# Shaping a nanobody against inositol-1-monophosphatase

The target is inositol-1-monophosphatase from Thalassospira, and the sequence shown may be one domain of it.

Target sequence: MGDDIKLDLDARFEHARDVIRHAGERAMEYFDGTAGDLEVEAKENPLDMVSIADKNVEAIIRDQIGDSFPEDGFLGEEMGIEKGDNDCLWVIDPIDGTACFVNQMPSWCISIGLVVKGKIELALIYQPVGDELFTAKRGEGAFVNGEPIKASDVKTVGDGPMGLGMSHRTTSDAITPFIKDLLDRKGIFMRNGSGALSMAYAAAGRLIGYYEPHINPWDCMAGILLMQEAGGWANDYLGVPNALEDGAPILTAGPNVAEELRCMTGVSK

The site spans helical target residues, including H22, R26, Y30 and a stretch from I52 to D67, along with the loop from T34 to E39 and loop residues M79 and E82. The binder is a 115-residue nanobody, whose variable loops are CDR1, CDR2 and CDR3.

Starting binder sequence: QVQLQESGGGLVQAGGSLRLSCAASGSISSFIAMTWYRQAPGKQREWVATMYKKRDSDYASSVEGRFTLSRDNAKNTVYLQMNSLKPEDTAVYYCNLDDGSSRYWGQGTQVTVSS

A model of the two together, with the target as the first chain:
């Protein structure tokens, strides 16, 4: 049972690694391409942007994974849920950082996580502009381009930059107390426009952690596993009722600042 | 190498209909997306509609409800049914095939809608 499940997960990981690189190549064609290949729409919120690149990249990921694993399900930002016939759920953000993407700024990525029976088993985050592929399999560590990574081992929030995210759902009251507390503790924050990429950087020790008061699952499934496999801490996002439908808070942290950040954010579990 | 040929354009009065065809020189059973774009004189090329292999088609807000995609896999052809045409729909219409590895463009077909 366990060995058979692991063998299936390894095949899924190897295929997803090929798929995310192919999807990244196509995303780069849109990023570098003619202006006529994109239609940017402001849906009901001017800060919630969608482009044809997002939709087509998600279609590539779903079709190439689904051709090899036709019983697996999908949850993605652009195309929603597609129920599978097994317990495997691929959670996809085809372009995290759409505002950066459509404005020709490099801070965007593709995020793919695999959830099986409520556990994140595989994580892939690919940043095509920088050509950095962050990966993890549960129990096997975290990597960038095949080289091991670890979370920052700093002991206080003042000893490295904190990743911070917000969306149209974030109120000033939800985020400004954390910002004030961080600055009072002599910390600094960085907001690069991609939650998934920031969490990959935190898992690589480039940030001390990442906090967003409310995040969608497709932005954080991979980042959670990456941080856990890099020796850090992440909250039990999937343990929040209806997190896959409604989203939840996210905190990822290096091991020696996790307790401090949990107190500062109120994200305890 | 896939070649695409658009056809079905022409001159039509406002309120009329046209059906565009995009015929592929090879099988389209493996495509990821087939997309129609259009370009009016002096304007940038804009997205019109996309047909996906396994999912519902998607349409630009300016054409939704008026334009409909369909396909005939035996003929390797995608169709764009354009109803209730307006002068603003006047453009050269291009089809694009994305097979997951490469993207291919047709040469375009002119649609002119007179008032």
């Amino acid at each position: 049972m366990g060995d058979d499940i692991k063998l299936d997960l390894d095949a899924r990981f190897e295929h997803a690694r090929d798929v995310i690189r192919h999807a990244g190549e196509r995303a780069m064609e849109y990023f570098d391409g003619t202006a006529g290949d994109l239609e940017v729409e402001a849906k009901e919120n001017p800060l919630d942007m969608v482009s044809i690149a997002d939709k087509n990249v998600e279609a590539i990921i779903r079709d190439q994974i689904g051709d090899s694993f036709p019983e697996d399900g999908f949850l993605g930002e652009e195309m929603g849920i597609e129920k599978g016939d097994n317990d495997c759920l691929w959670v996809i953000d085809p372009i995290d950082g759409t505002a950066c993407f459509v404005n020709q700024m490099p801070s965007w990525c593709i995020s793919i996580g695999l959830v099986v029976k409520g556990k994140i088993e595989l994580a892939l985050i690919y940043q095509p502009v920088g050509d950095e592929l962050f990966t993890a399999k549960r129990g096997e560590g975290a990597f960038v381009n095949g080289e091991p990574i670890k979370a920052s081992d700093v002991k206080t929030v003042g000893d490295g930059p904190m990743g911070l995210g917000m969306s149209h759902r974030t109120t000033s009251d939800a985020i400004t107390p954390f910002i004030k507390d961080l600055l009072d503790r002599k910390g600094i924050f960085m907001r690069n426009g991609s939650g998934a990429l920031s969490m990959a950087y935190a898992a690589a020790g480039r940030l001390i952690g990442y906090y967003e008061p409310h995040i969608n699952p497709w932005d954080c499934m991979a980042g959670i596993l990456l941080m856990q496999e890099a020796g850090g801490w992440a909250n039990d996002y999937l343990g929040v009722p209806n997190a896959l439908e409604d989203g939840a808070p996210i905190l990822t942290a290096g091991p020696n600042v996790a307790e401090e950040l949990r107190c500062m954010t109120g994200v305890s579990k | 190498q896939v070649q695409l040929q658009e056809s079905g354009g022409g001159l039509v009065q406002a309120g009329g209909s046209l059906r565009l065809s995009c015929a592929a020189s090879g099988s389209i059973s493996s495509f990821i997306a087939m997309t129609w774009y259009r370009q009016a004189p002096g304007k940038q090329r804009e997205w019109v509609a996309t047909m996906y292999k396994k999912r519902d088609s998607d349409y630009a807000s300016s054409v939704e409800g008026r334009f409909t995609l369909s396909r005939d896999n035996a003929k390797n052809t995608v169709y764009l049914q354009m109803n209730s045409l307006k002068p603003e729909d006047t453009a050269v219409y291009y089809c694009n095939l994305d097979d997951g590895s490469s993207r291919y463009w047709g040469q375009g077909t002119q649609v002119t809608v007179s008032s």

Numbering runs sequentially along each chain, without an antibody scheme. All structures and outcomes here are computational predictions about the interface, not measurements. Each variant makes one substitution in the reference, the best design so far, and is compared with it.

## 1. D to Q at position 58

If we swap D for Q in CDR2, is the binder predicted to hold the target any differently? Not really; it is about the same as before. Neither the starting design nor the variant can be placed on the target with confidence, so there are no reliable contacts to interpret. The starting design remains the reference.

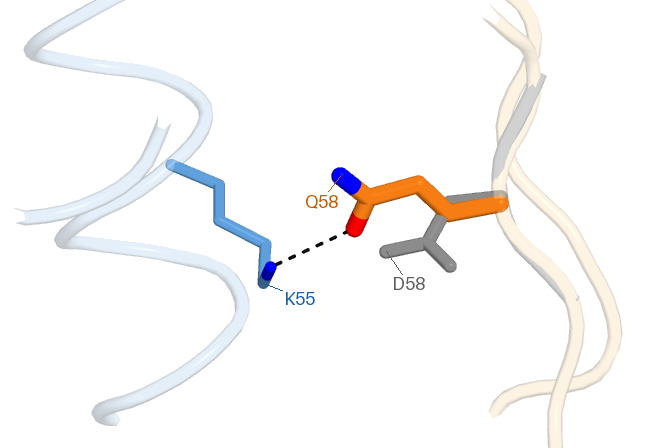
D to Q at position 58 near target K55, with the old binder laid onto the new pose, the old side chain gray, the new one orange and the target blue. Throughout, dashed lines are the polar contacts of just the one model drawn; the text follows the consensus of the predictions, so the two can differ.

## 2. G to E at position 100

Is this CDR3 variant expected to bind worse? Yes, worse. Glutamate adds charge and restricts a backbone that glycine leaves flexible, but with both placements uncertain, contacts cannot explain the loss. The reference keeps G100.

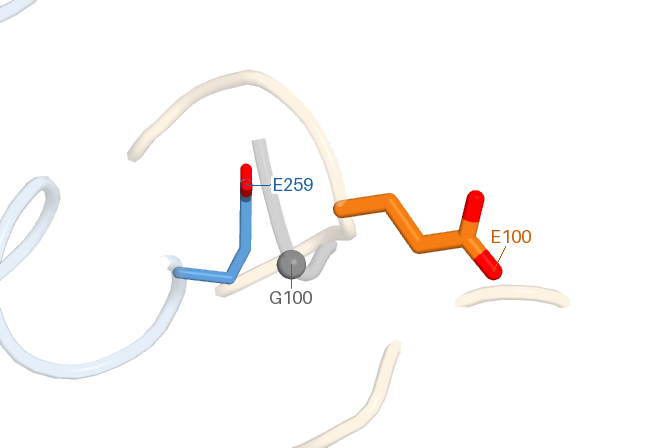
G to E at position 100 with target E259, the old binder overlaid on the new pose.

## 3. Y to N at position 52

Is this CDR2 substitution a predicted gain or loss for binding? Seemingly a loss. A broad aromatic ring gives way to a small amide, but neither design docks convincingly, so the cause stays open. Binder Y52 is retained.

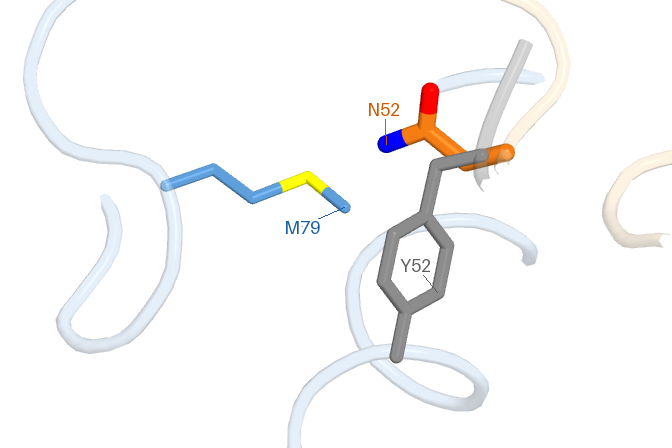
Y to N at position 52 with target M79, the old binder overlaid on the new pose.

## 4. S to R at position 101

True or false: this CDR3 substitution is predicted to favor binding. False; binding looks about unchanged. The reference has no dependable placement, and in the variant the arginine only grazes target H22 and R26. Such light contact presumably adds little, and serine stays.

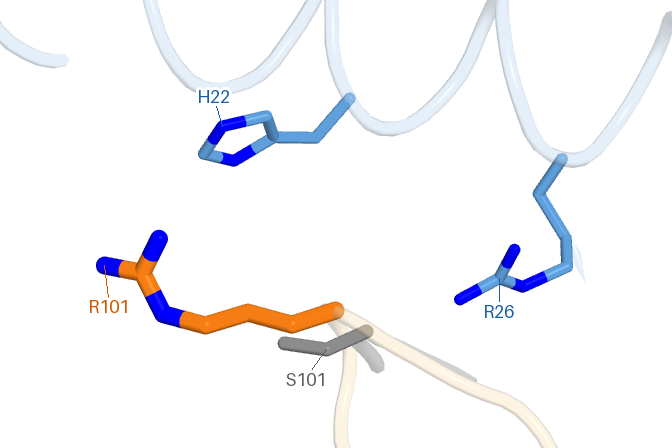
S to R at position 101, with target H22 and R26.

## 5. A to L at position 33

With leucine replacing alanine in CDR1, does the modelled hold on the target change? Yes, it becomes far better. Where the alanine design has no settled position, binder L33 now packs against target N56 and I60. The larger hydrophobic side chain probably reaches a helical surface that a methyl group cannot, giving the nanobody an anchor. This variant becomes the reference.

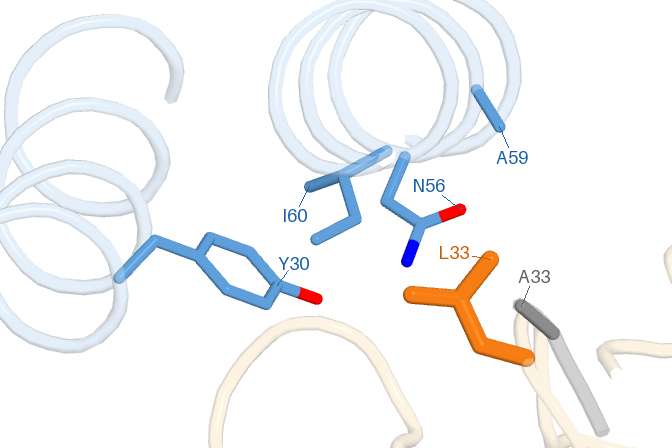
A to L at position 33, with target Y30, N56, A59 and I60.

## 6. R to F at position 103

Is this CDR3 variant predicted to bind worse? No, about equally. Binder R103 forms a salt bridge with target E29 but also presses against the like-charged target R26. Phenylalanine gives up both charge interactions and lies against target H22, E25, R26 and E29.

The whole binder shifts. Its I32 moves from target A59 to Q64, and its K53 and R55 gain salt bridges with target D67 and D63, respectively. Meanwhile, binder K53 stops packing against target D63, and binder R45 loses its salt bridge with target D37. These changes appear to cancel, and the reference stands.

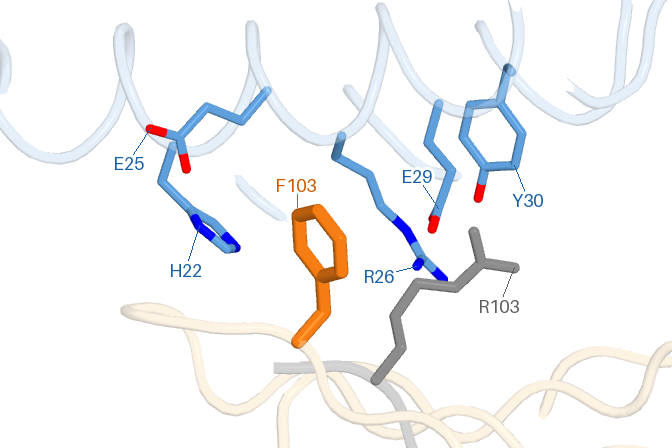
R to F at position 103, with target H22, E25, R26, E29 and Y30.

## 7. T to E at position 50

Does this CDR2 substitution bring a gain or a loss in computed binding? A large loss. Binder T50 only brushes target I52 and N56, yet with glutamate the nanobody no longer has a reliable placement. A longer, charged side chain may be hard to accommodate there. The reference keeps threonine.

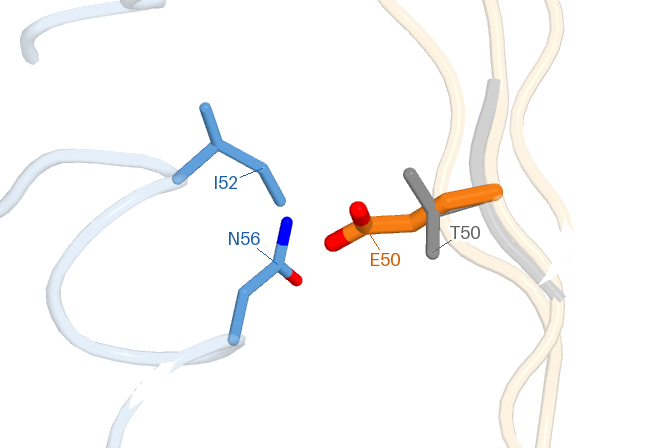
T to E at position 50 with target I52 and N56, the variant laid onto the earlier design's pose.

## 8. S to A at position 102

True or false: this CDR3 substitution is expected to improve binding over the reference. False; it makes little difference. Serine and alanine both make only glancing contact with target R26, which suggests that the hydroxyl contributes little. The substitution is not carried forward.

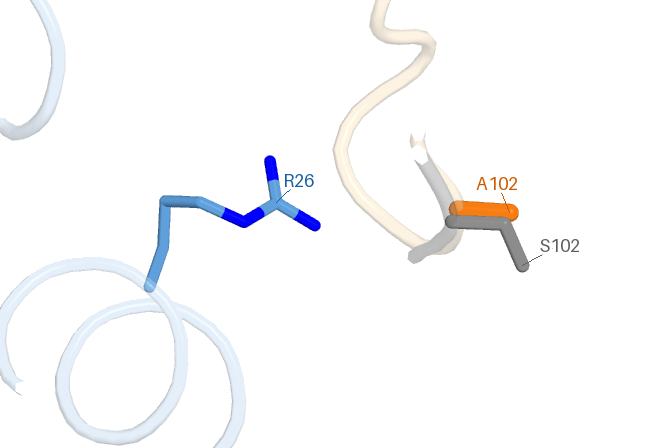
S to A at position 102, with target R26.

## 9. K to H at position 53

If histidine replaces lysine in CDR2, is the predicted hold any different? Yes, it weakens. Binder K53 rests against target D63 and forms a salt bridge with it, whereas histidine scarcely reaches it. Being shorter and mostly neutral, histidine is probably a poorer partner for the acid. Binder R55 also nears the like-charged target R62, and binder R45 loses its salt bridge with target D37. The reference is unchanged.

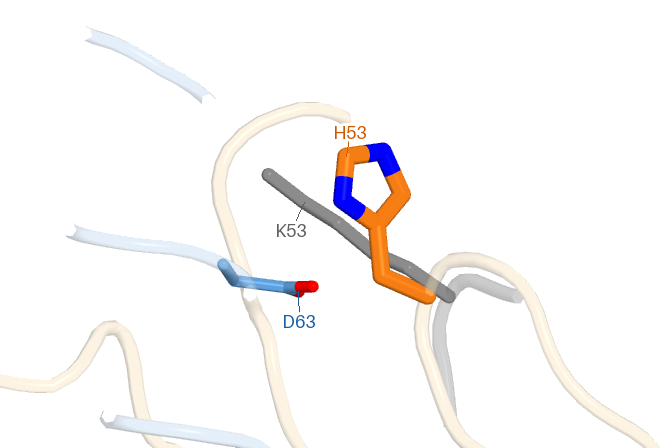
K to H at position 53, with target D63.

## 10. Y to N at position 52, alongside L33

Now that the reference carries L33, is this variant predicted to bind worse? Yes, far worse. Binder Y52 hydrogen-bonds to target N56 and packs against N56 and A59, while asparagine merely skims target M79.

Binder Y37, W47 and T50 gain packing with target V40, D48 and I52, respectively, but binder R45 loses its salt bridge with target D37 and binder R55 its packing with target M79. The new contacts apparently cannot replace the tyrosine's fit against the helix, and tyrosine stays.

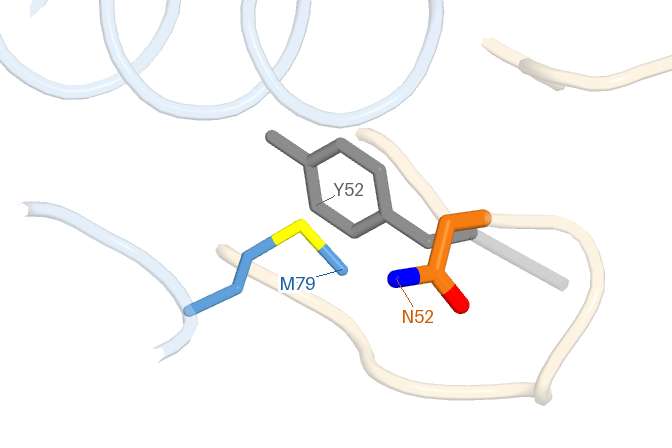
Y to N at position 52 with target M79, the old binder superimposed on the new pose.

## 11. R to S at position 103

Is serine at this CDR3 position a predicted gain or loss for binding? Seemingly a gain. Serine only lightly touches target R26, ending the close approach of positive charges at the cost of the salt bridge with target E29. At target D37, packing by binder Q44 replaces the salt bridge from binder R45.

Relief of repulsion is a plausible cause, but phenylalanine also removes the charge and brings no benefit, so small size or an undisturbed pose may matter too. This variant becomes the reference.

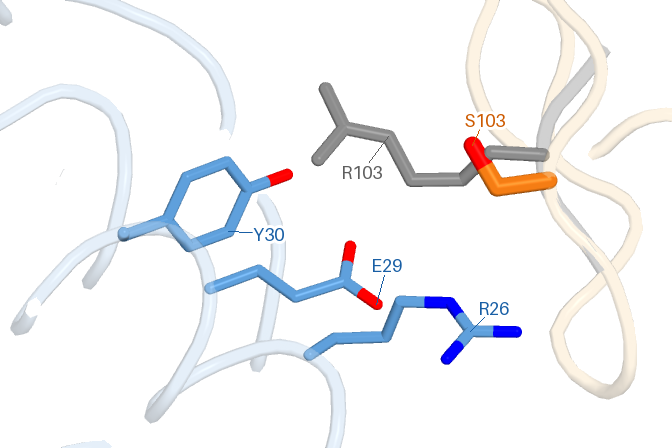
R to S at position 103, with target R26, E29 and Y30.

## 12. D to N at position 98

True or false: this CDR3 substitution favors modelled binding. False; it strongly disfavors it. Binder D98 forms a salt bridge with target R26, and with asparagine the docking becomes uncertain. Because the two side chains are nearly the same shape, the negative charge is probably what counts. Aspartate is retained.

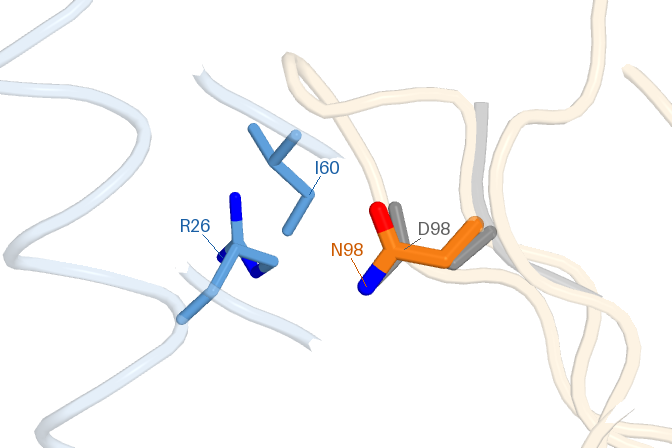
D to N at position 98, with target R26 and I60.

## 13. Y to Q at position 52

With glutamine in this CDR2 position, is the binder expected to hold on differently? Yes, it holds less well. The tyrosine's hydrogen bond and packing give way to faint contacts with target K55, N56, A59 and M79, and binder K53 stops packing against target D63. Both amides tried here fall short, suggesting that hydrogen-bonding ability cannot stand in for the ring. The reference keeps Y52.

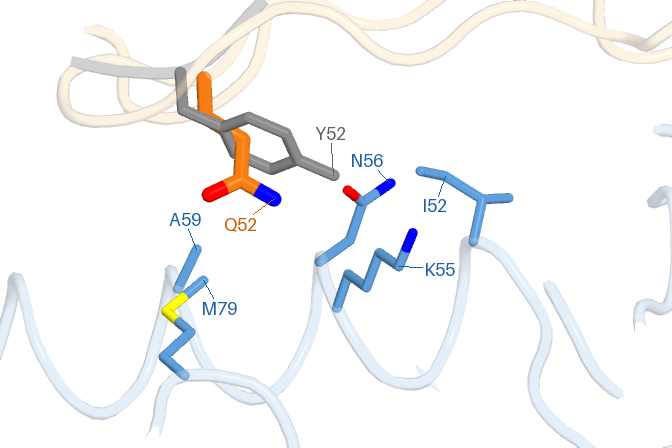
Y to Q at position 52, with target I52, K55, N56, A59 and M79.

## 14. K to R at position 53

Is this CDR2 variant predicted to bind worse? No, better. Arginine keeps the lysine's packing against target D63, while its salt bridge goes to target D67 instead. Its longer reach and broad charged tip probably suit these neighboring acids, consistent with the loss for histidine. The gain comes even though binder R55 approaches the like-charged target R62. This variant becomes the reference.

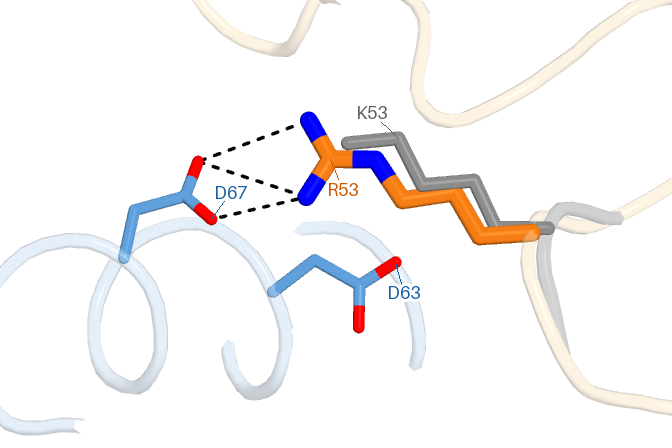
K to R at position 53, with target D63 and D67.

## 15. L to T at position 33

Is threonine at this CDR1 position a gain or a loss for predicted binding? A large loss. Leucine packs against target N56 and I60, whereas threonine just grazes N56. Binder Y52 loses its packing with target N56, and binder R45 and W47 lose hydrogen bonds to the target backbone at A35 and D37.

New hydrogen bonds from binder Y37 to target R26 and Y30, and packing of binder R55 against target A59, do not compensate. Like alanine, threonine seems to offer too little hydrophobic reach. Leucine stays.

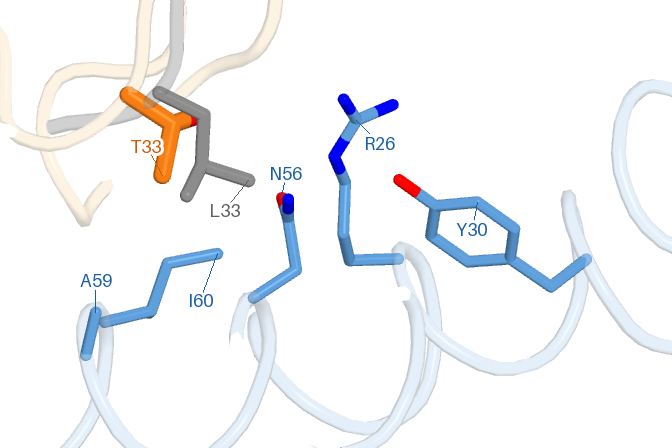
L to T at position 33, with target R26, Y30, N56, A59 and I60.

## 16. T to H at position 50

True or false: this CDR2 substitution is predicted to favor binding. False; it disfavors binding heavily. Where threonine makes slight contact, histidine packs against target I52 and hydrogen-bonds to target N56. Binder N96 and S103 also gain hydrogen bonds to target R26.

However, binder I32 and L33 lose their packing with target A59 and I60, respectively, and binder R45 loses its hydrogen bond to the backbone of target A35. As with glutamate, extra bulk may disrupt more valuable contacts nearby. Threonine is retained.

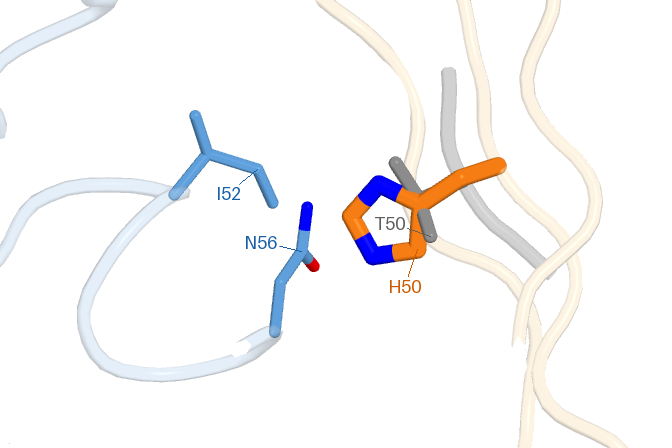
T to H at position 50, with target I52 and N56.

## What this target wants from a binder

The best design combines A to L at position 33, K to R at position 53 and R to S at position 103. It is predicted to bind far better than the starting design, with a confidently modelled interface.

Final binder sequence: QVQLQESGGGLVQAGGSLRLSCAASGSISSFILMTWYRQAPGKQREWVATMYRKRDSDYASSVEGRFTLSRDNAKNTVYLQMNSLKPEDTAVYYCNLDDGSSSYWGQGTQVTVSS

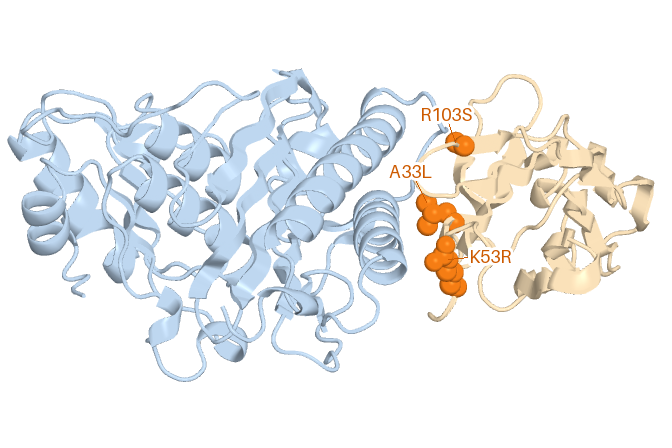
The whole final complex, with the target pale blue, the binder pale orange and the side chains that differ from the start as orange spheres.

The predictions favor hydrophobic and aromatic packing against the target helix at N56, A59 and I60, supplied by binder I32, L33 and Y52. They also favor complementary charges: an acid at binder position 98 for target R26, and arginine at binder position 53 for target D63 and D67. Binder framework residues R45, W47 and S61 hydrogen-bond to the target loop from T34 to E39, though no variant tests them.

Small side chains fare best at binder positions 50 and 103, with threonine and serine preferred, respectively. The predictions argue against shrinking binder L33, replacing its Y52 ring with an amide, neutralizing its D98, putting histidine at position 53, or enlarging position 50, even when that adds contacts.